The target was an XRE family transcriptional regulator from Eubacteriales, possibly a single domain of it: MFTEIFVQLLQEKNLTAYKVAKETSISQGLMNEYKNGIKLPTLQNVVKIADCLDCSIDYLLGRTDNPEINK

The starting antibody Fv, numbered sequentially along each chain, was: VH: EVKLEESGGGLVQPGGSMKLSCVASGFTVSNHQMNWVRQSPEKGLDWVAEIYYEDDKIVTHYAESVKGRFTISRDDSKNSVYLQMNNLRPEDTGIYYCTPFGPQDDYWGQGTLVTVSA VL: DVVMTQTPLSLPVSLGDQASISCRSSQSLVSSNGNTFLHWFLQKPGQSPKLLIYKVSNRYSGVPERFSGSGSGTDFTLKISRVEAEDLGVYFCSQDYEPPGTFGGGTKLEIK

Predicted starting complex, target first:
């Protein structure tokens, strides 16, 4: 769910787990575990990842097909 | 507990070769961009090389001053990173550190001293 | 490569003084997301470098509040409000926005 959408967003935006880790200040090791489906992010890290990728939390978690951030 | 241990340094003459090793524990090297950073009294800290995975491919980059002479590599089964240094010059002298180098990954070893002297 | 220029090269102080160190980059370090990839390291005598401040103004875990960073664009400053003996050493700014990562030449904080 999260993992597939995260990997897809990395590909669509031409980003790497490394660049997302740099932008969010989340550990590179942890970000790669997210990418590889080993761990799911905490709520705080989901927010940081969603902000970095400029998408809604609902989209990132698979609750909608609309990537736009709701206000 | 995270630990990084650099080794393989020593005295070498100009034009010589040397291979540095870095063994990590407490974190998985293949999940990180790993870097060699060197330090000399004359030039301070100097980023040398980096290695990481991008979509199952190994990606490397080198500082211009070492391109064509140095090769960074890794062995994931040994959780290790290496730096093969060829055609060494006196300006390559310094302490070489291996580090993932980031806000949540600020891990450094003690470094290994490389001395290039005639 | 991005050139990082630090001033001063040596900063003699008395304990309890305020200290200020400047760093200038040869280009902007700001990403499209608005983050600025300018960091500060402290290297104490006989030790490896340690991260002090990341992304201009964020203190790394365990860094005392007397350290603060500021700046924007290409001009950055590290301040120490009350220098203690444990703060002595060499301070480096660095950037990892544009490969390869680069460092400033260092500022030695030392007792007068």
């Amino acid at each position: 769910m999260f993992t597939e959408i995260f990997v897809q967003l990395l590909q669509e935006k031409n980003l790497t787990a490394y660049k997302v880790a740099k932008e969010t200040s989340i550990s590179q090791g942890l970000m790669n575990e997210y990418k590889n489906g080993i761990k799911l992010p905490t709520l705080q890290n989901v927010v940081k990842i969603a902000d970095c990728l400029d998408c809604s939390i609902d989209y990132l978690l698979g609750r909608t097909d609309n990537p736009e951030i709701n206000k | 507990e995270v630990k990084l241990e650099e080794s393989g340094g020593g005295l070498v003459q100009p034009g010589g070769s040397m291979k540095l090793s870095c063994v990590a524990s407490g974190f998985t090297v293949s999940n990180h961009q790993m870097n060699w950073v060197r330090q000399s009294p004359e030039k301070g800290l100097d980023w040398v090389a980096e290695i990481y995975y991008e979509d199952d491919k190994i990606v490397t980059h080198y500082a211009e001053s070492v391109k064509g002479r140095f090769t960074i590599s890794r062995d994931d089964s040994k959780n290790s990173v290496y730096l093969q240094m060829n055609n060494l010059r006196p300006e390559d002298t310094g302490i070489y550190y291996c580090t993932p180098f980031g806000p949540q990954d600020d891990y450094w070893g003690q470094g290994t001293l490389v001395t290039v002297s005639a | 490569d991005v050139v990082m220029t630090q001033t001063p090269l040596s900063l003699p102080v008395s304990l309890g003084d305020q200290a200020s160190i400047s760093c200038r980059s040869s280009q902007s370090l700001v990403s499209s997301n608005g983050n600025t990839f300018l960091h500060w390291f402290l290297q104490k005598p006989g030790q490896s470098p340690k991260l002090l401040i990341y992304k201009v103004s964020n203190r790394y875990s365990g860094v005392p509040e007397r350290f603060s960073g500021s700046g924007s664009g290409t001009d950055f400053t590290l301040k120490i409000s009350r220098v203690e003996a444990e703060d002595l050493g060499v301070y480096f700014c660095s950037q990892d926005y544009e490969p390869p990562g680069t460092f400033g030449g260092g500022t030695k904080l030392e007792i007068k």

All structures and outcomes here came from computational prediction, and none was tested by experiment.

The first variant carried VH D105E, and its predicted affinity stayed about level with that of the starting design. In CDR-H3, the aspartate had rested against target S27, hydrogen bonding to it and to the backbone of Q28. Glutamate did the same, so the site apparently had room for a longer side chain ending in the same carboxylate.

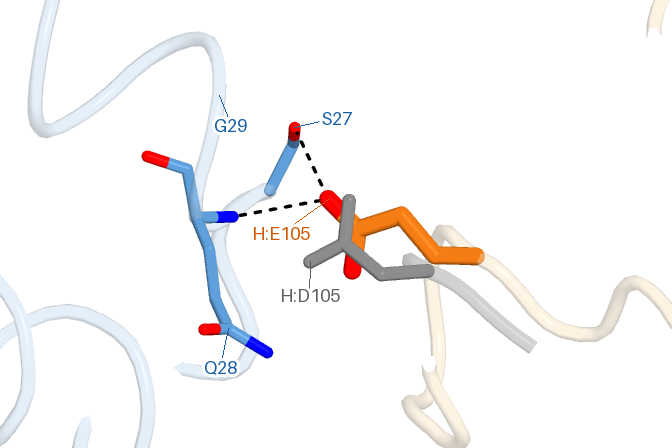
VH D105E beside target S27, Q28 and G29, with the old side chain gray, the new one orange and the target blue. Throughout, dashed lines are the polar contacts of just the one model drawn; a bond that most other predictions lack is treated as absent in the text.

With VH P100S and VH P103L together in CDR-H3, the modelled interaction was essentially unaffected. Leucine lay against target S25, which proline had only grazed, while serine gave up the backbone hydrogen bond from VH P100 to target Q28. Contacts in CDR-H1 and CDR-H2 also shifted, and gains may have offset losses.

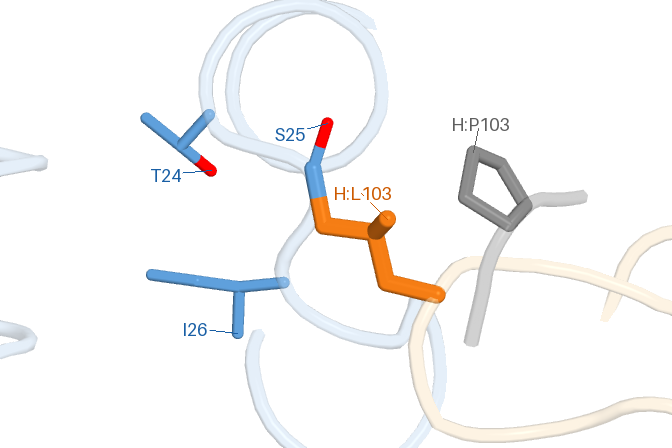
VH P103L with target T24, S25 and I26.

Predicted binding by the VH E54T variant resembled that of the working design, still the starting sequence. Threonine leaned on target T16 as glutamate had, suggesting that this CDR-H2 contact needed no charge.

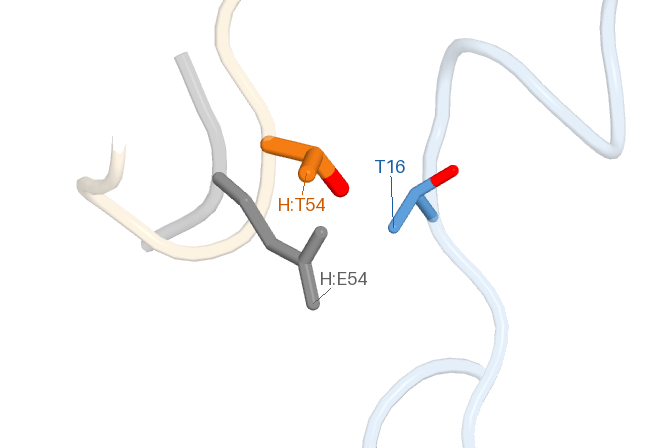
VH E54T with target T16.

Next door, VH D55T was expected to leave affinity largely intact. It removed a salt bridge to target K35 and formed no lasting contact in its place, although VL D96 settled against target K22. Exposed ion pairs often contribute little because water competes for both partners, which may have applied here.

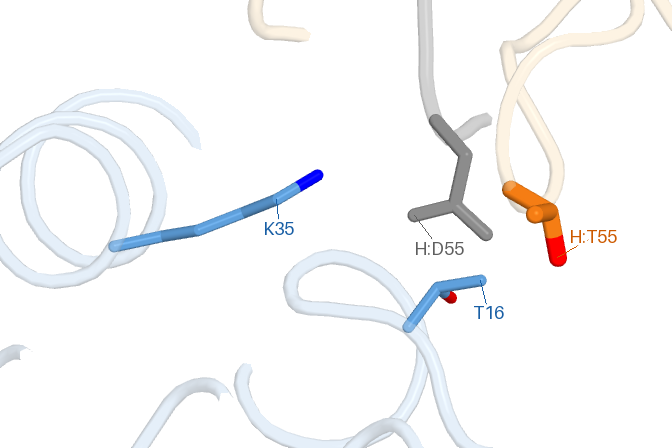
VH D55T with target T16 and K35.

Carrying VL F37L and VL Y97I, the binder was little changed in computed binding. The CDR-L1 phenylalanine had covered target K22 and E23, which leucine scarcely reached. In CDR-L3, isoleucine traded a glancing contact with target K22 for one with K19. Neither aromatic ring seemed essential.

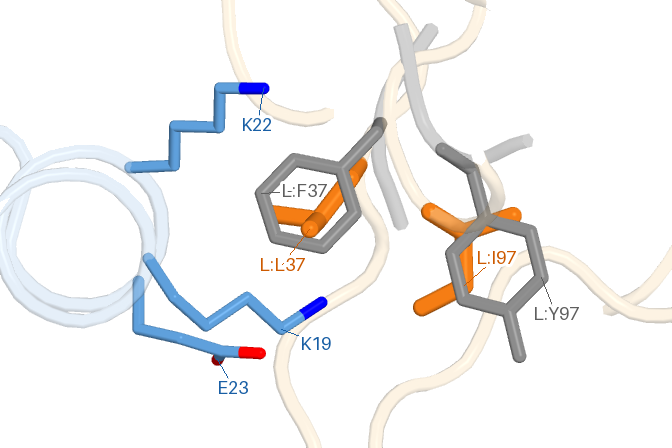
VL F37L and VL Y97I with target K19, K22 and E23.

VH H32Y with VH Y53N left the Fv a stronger predicted binder, and this variant became the working design. In CDR-H1, tyrosine lay over target Q28 and G29 as histidine had, but without the hydrogen bond to the G29 backbone. Glycine leaves a helix surface open, which could suit a broad ring. In CDR-H2, the old tyrosine had made no stable contact, whereas VH N53 bonded through its backbone to target Y18, and VH Q33 lost its own bond to that residue. Either mutation could have supplied the gain.

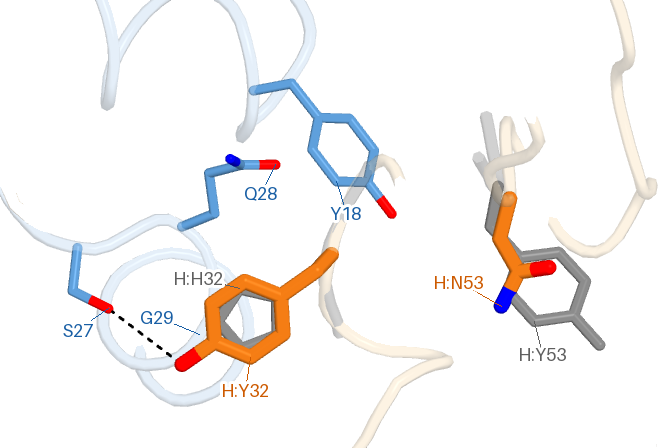
VH H32Y and VH Y53N with target Y18, S27, Q28 and G29.

For the variant combining VH Y32K and VL D96H, predicted affinity sank far below that of the working design. The tyrosine had covered target Q28 and G29, and the CDR-L3 aspartate had touched target K22 and bonded to it through its backbone. Losing a flat ring, or an acid beside a lysine, could each have been costly, but the complex could not be modelled reliably enough to show new contacts.

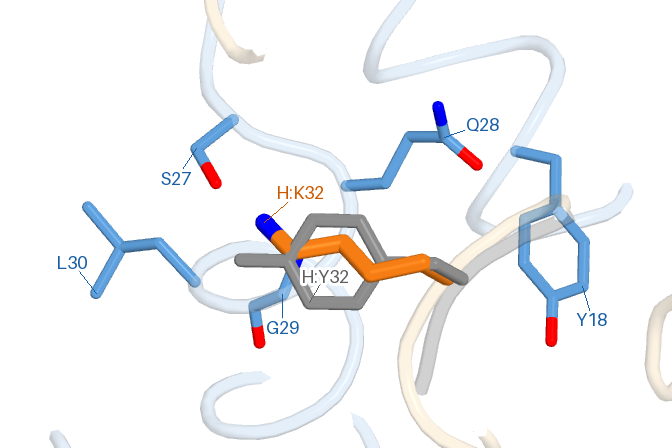
VH Y32K, laid onto the earlier design's pose, with target Y18, S27, Q28, G29 and L30.

When VH N31G was paired with VL F37Y, the modelled interaction suffered. The CDR-H1 asparagine had nestled against target N32 and formed a backbone hydrogen bond to it, while glycine only brushed that helix. The new VL tyrosine kept contact with target K22 but not E23. Since leucine had been tolerated at VL 37, the smaller, more flexible glycine was the likelier cause, though it was not tested alone.

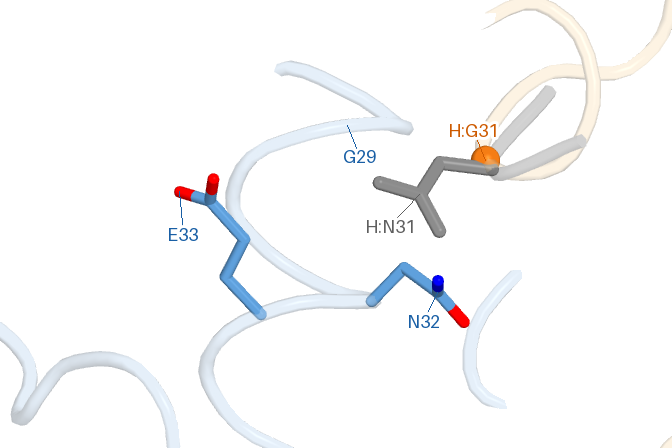
VH N31G with target G29, N32 and E33.

Computed binding by the VL F37I variant was close to that of the working design. Isoleucine touched target E23 but no longer K22, and VL D96 exchanged its backbone bond to K22 for a salt bridge. Neighboring CDR-L1 contacts with target E23 thinned, so this edge seemed able to rearrange at little cost.

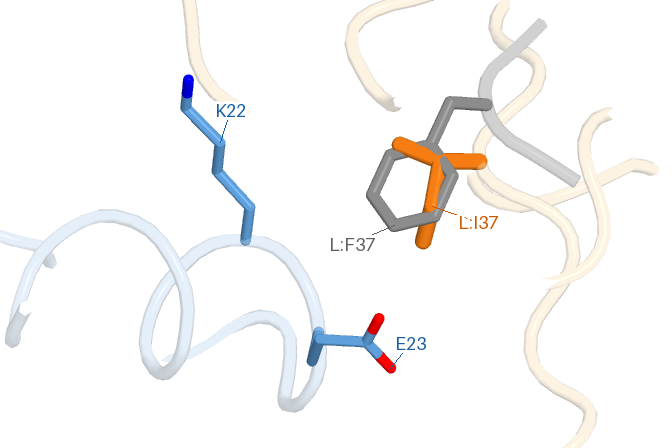
VL F37I with target K22 and E23.

VH Y32W together with VH P103A was expected to lower affinity. Tryptophan covered target Q28 and G29 just as tyrosine had, and alanine skimmed target S25, where proline had no firm contact in this design. The bond from VH N53 to target Y18 disappeared. A bulkier ring or a looser CDR-H3 might have been responsible, but the contacts offered no clear explanation.

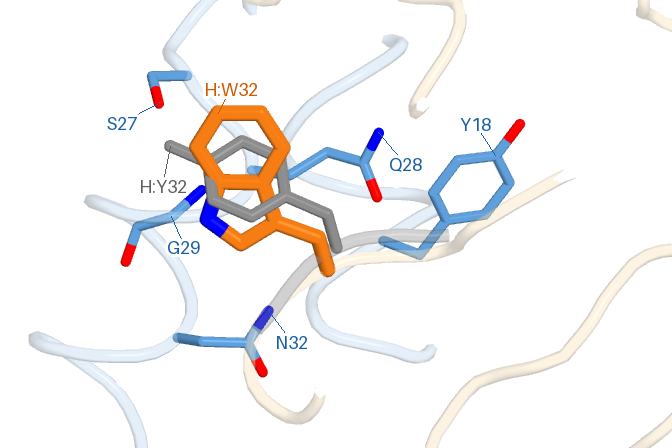
VH Y32W with target Y18, S27, Q28, G29 and N32.

Carrying VH Q33E, the binder was about unchanged in predicted binding. Glutamate retained the backbone hydrogen bond to target Q28 and added contact with Y18. A bond made by the main chain can survive a change of side chain, which probably helped this CDR-H1 position accept a charge.

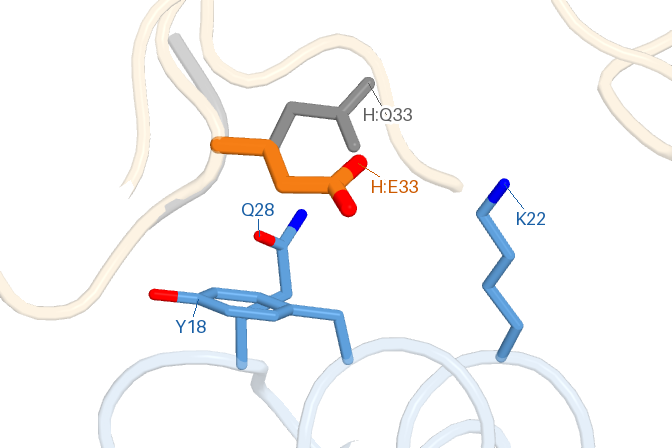
VH Q33E with target Y18, K22 and Q28.

VH Y52R made the Fv a stronger binder in the model and was carried into the working design. Like the tyrosine before it, this CDR-H2 arginine lay against target Y18. VH Q33 regained its hydrogen bond to that residue, while VH N53 lost its own. The gain belonged to this single mutation and may have reflected the attraction between a flat, positive guanidinium group and an aromatic ring.

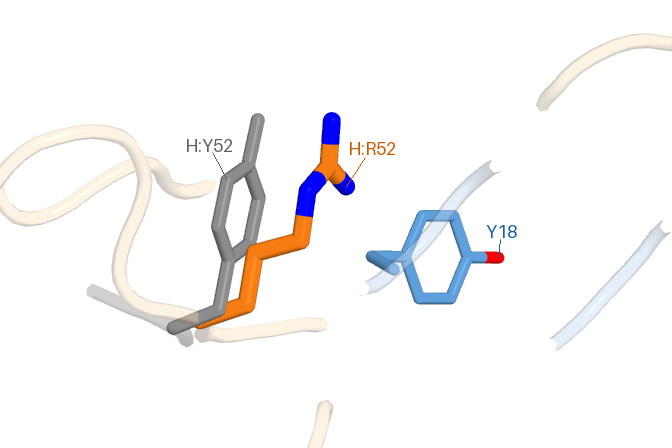
VH Y52R with target Y18.

With VH D105N and VL Y54T, predicted affinity fell far below that of the working design. Asparagine lost the aspartate's hydrogen bonds to target S27 and the Q28 backbone, and the bond from VH P100 to Q28 went too. In the VL framework, threonine failed to reach target S25, where tyrosine had rested. The earlier tolerance of glutamate hinted that charge mattered at VH 105, as a carboxylate suits the exposed backbone NH groups at the start of a helix. The lost VL ring could also have contributed.

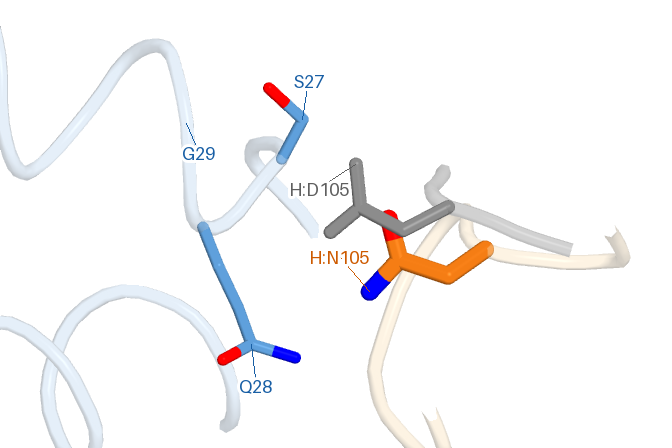
VH D105N with target S27, Q28 and G29.

The computed interaction of the target with the VH P100D and VL Y97L variant weakened. Aspartate lost the proline's backbone bond to target Q28, and VH Q104 shifted from target S27 toward S25. Leucine, like tyrosine, was only marginally in touch with target K22. Serine at VH 100 had lost the same bond in a variant that held level, so the added charge was a plausible, if unproven, culprit.

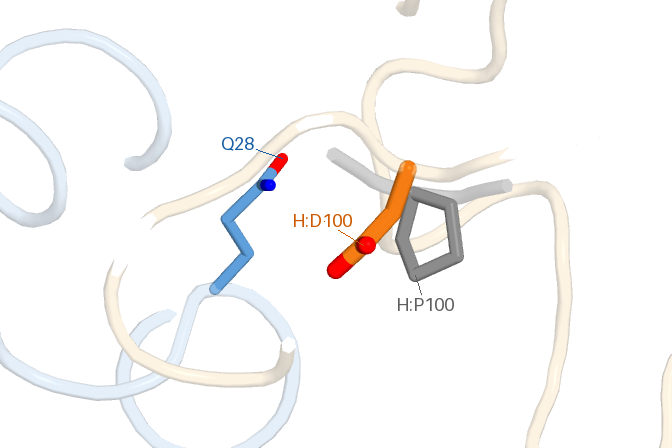
VH P100D with target Q28.

Predicted binding by the variant with VH Y32N and VL S31L trailed far behind that of the working design. Asparagine bonded to the backbone of target G29 but gave up the ring's cover of Q28 and G29, suggesting that a hydrogen bond was a poor substitute for surface contact. In CDR-L1, leucine could not reproduce the serine's hydrogen bond to target E23. Both chains lost nearby contacts as well, so the damage could not be assigned to one.

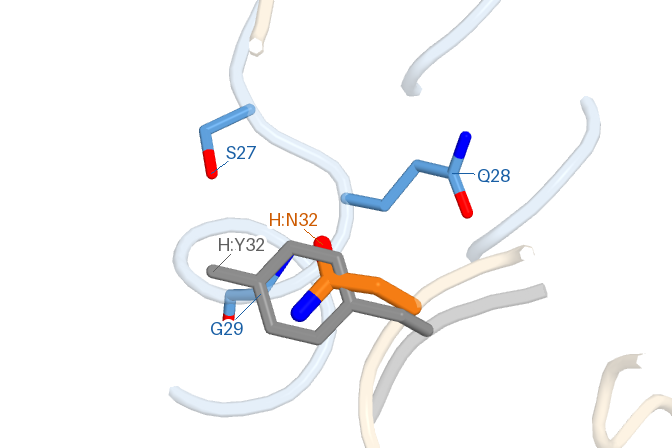
VH Y32N with target S27, Q28 and G29.

VH D55A combined with VL S31A was expected to lower affinity sharply. The alanines removed the salt bridge to target K35 and the hydrogen bond to target E23, respectively, and VH Q33 lost its bond to target Y18. Because threonine had earlier broken that salt bridge without apparent cost, suspicion fell on the missing VL hydroxyl, though no variant isolated it.

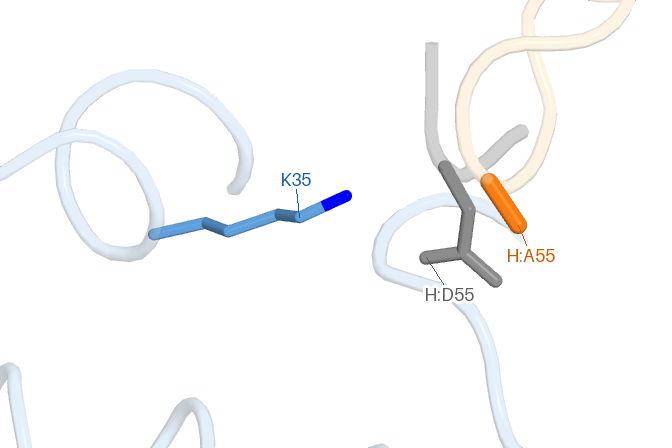
VH D55A with target K35.

Carrying VH Q33A and VL N33F, the binder was improved in predicted binding, and both mutations were kept. In CDR-L1, asparagine had touched only target E23, whereas phenylalanine spread across L15, K19, E23 and C52, where a ring could bury nonpolar surface, including the stems of the charged side chains. Alanine preserved the backbone bond to target Q28 and the contact with Y18, while VH E50 took over the glutamine's hydrogen bond to Y18. The shares of the two mutations remained unresolved.

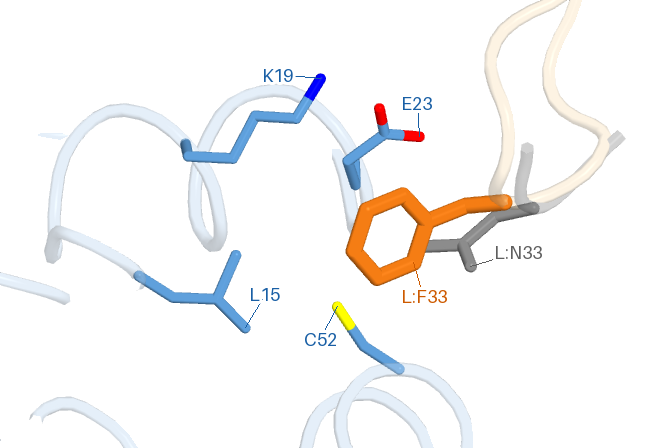
VL N33F with target L15, K19, E23 and C52.

This variant was the best overall, with a confidently modelled interface and predicted binding far above that of the start. It combined VH H32Y, Q33A, Y52R and Y53N with VL N33F: VH: EVKLEESGGGLVQPGGSMKLSCVASGFTVSNYAMNWVRQSPEKGLDWVAEIRNEDDKIVTHYAESVKGRFTISRDDSKNSVYLQMNNLRPEDTGIYYCTPFGPQDDYWGQGTLVTVSA VL: DVVMTQTPLSLPVSLGDQASISCRSSQSLVSSFGNTFLHWFLQKPGQSPKLLIYKVSNRYSGVPERFSGSGSGTDFTLKISRVEAEDLGVYFCSQDYEPPGTFGGGTKLEIK

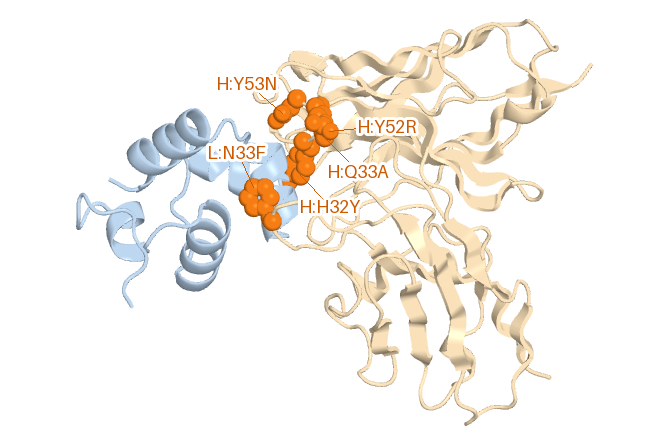
The final complex, with the target pale blue, the binder pale orange and side chains that differ from the start as orange spheres.

Around target S27, Q28 and G29, the predictions favored a carboxylate at VH 105 and tyrosine at VH 32, supported by backbone bonds from VH A33 and P100, with VH N31 against target N32. At target Y18 they favored arginine at VH 52, the only gain traced to one mutation, and accepted a small residue at VH 33 with VH E50 as the bonding partner. Around target E23 they favored hydrogen bond donors, notably VL S31, alongside a ring at VL 33 reaching target L15 and C52. VL Y54 and K55 held target S25.

VH 54 and VL 37 tolerated the smaller side chains tried, and the salt bridge to target K35 appeared dispensable. The changes to avoid, each inferred from paired mutations, were a neutral amide at VH 105, lysine, asparagine or tryptophan at VH 32, glycine at VH 31, aspartate at VH 100, and loss of the hydroxyl at VL 31, the ring at VL 54 or the acid at VL 96.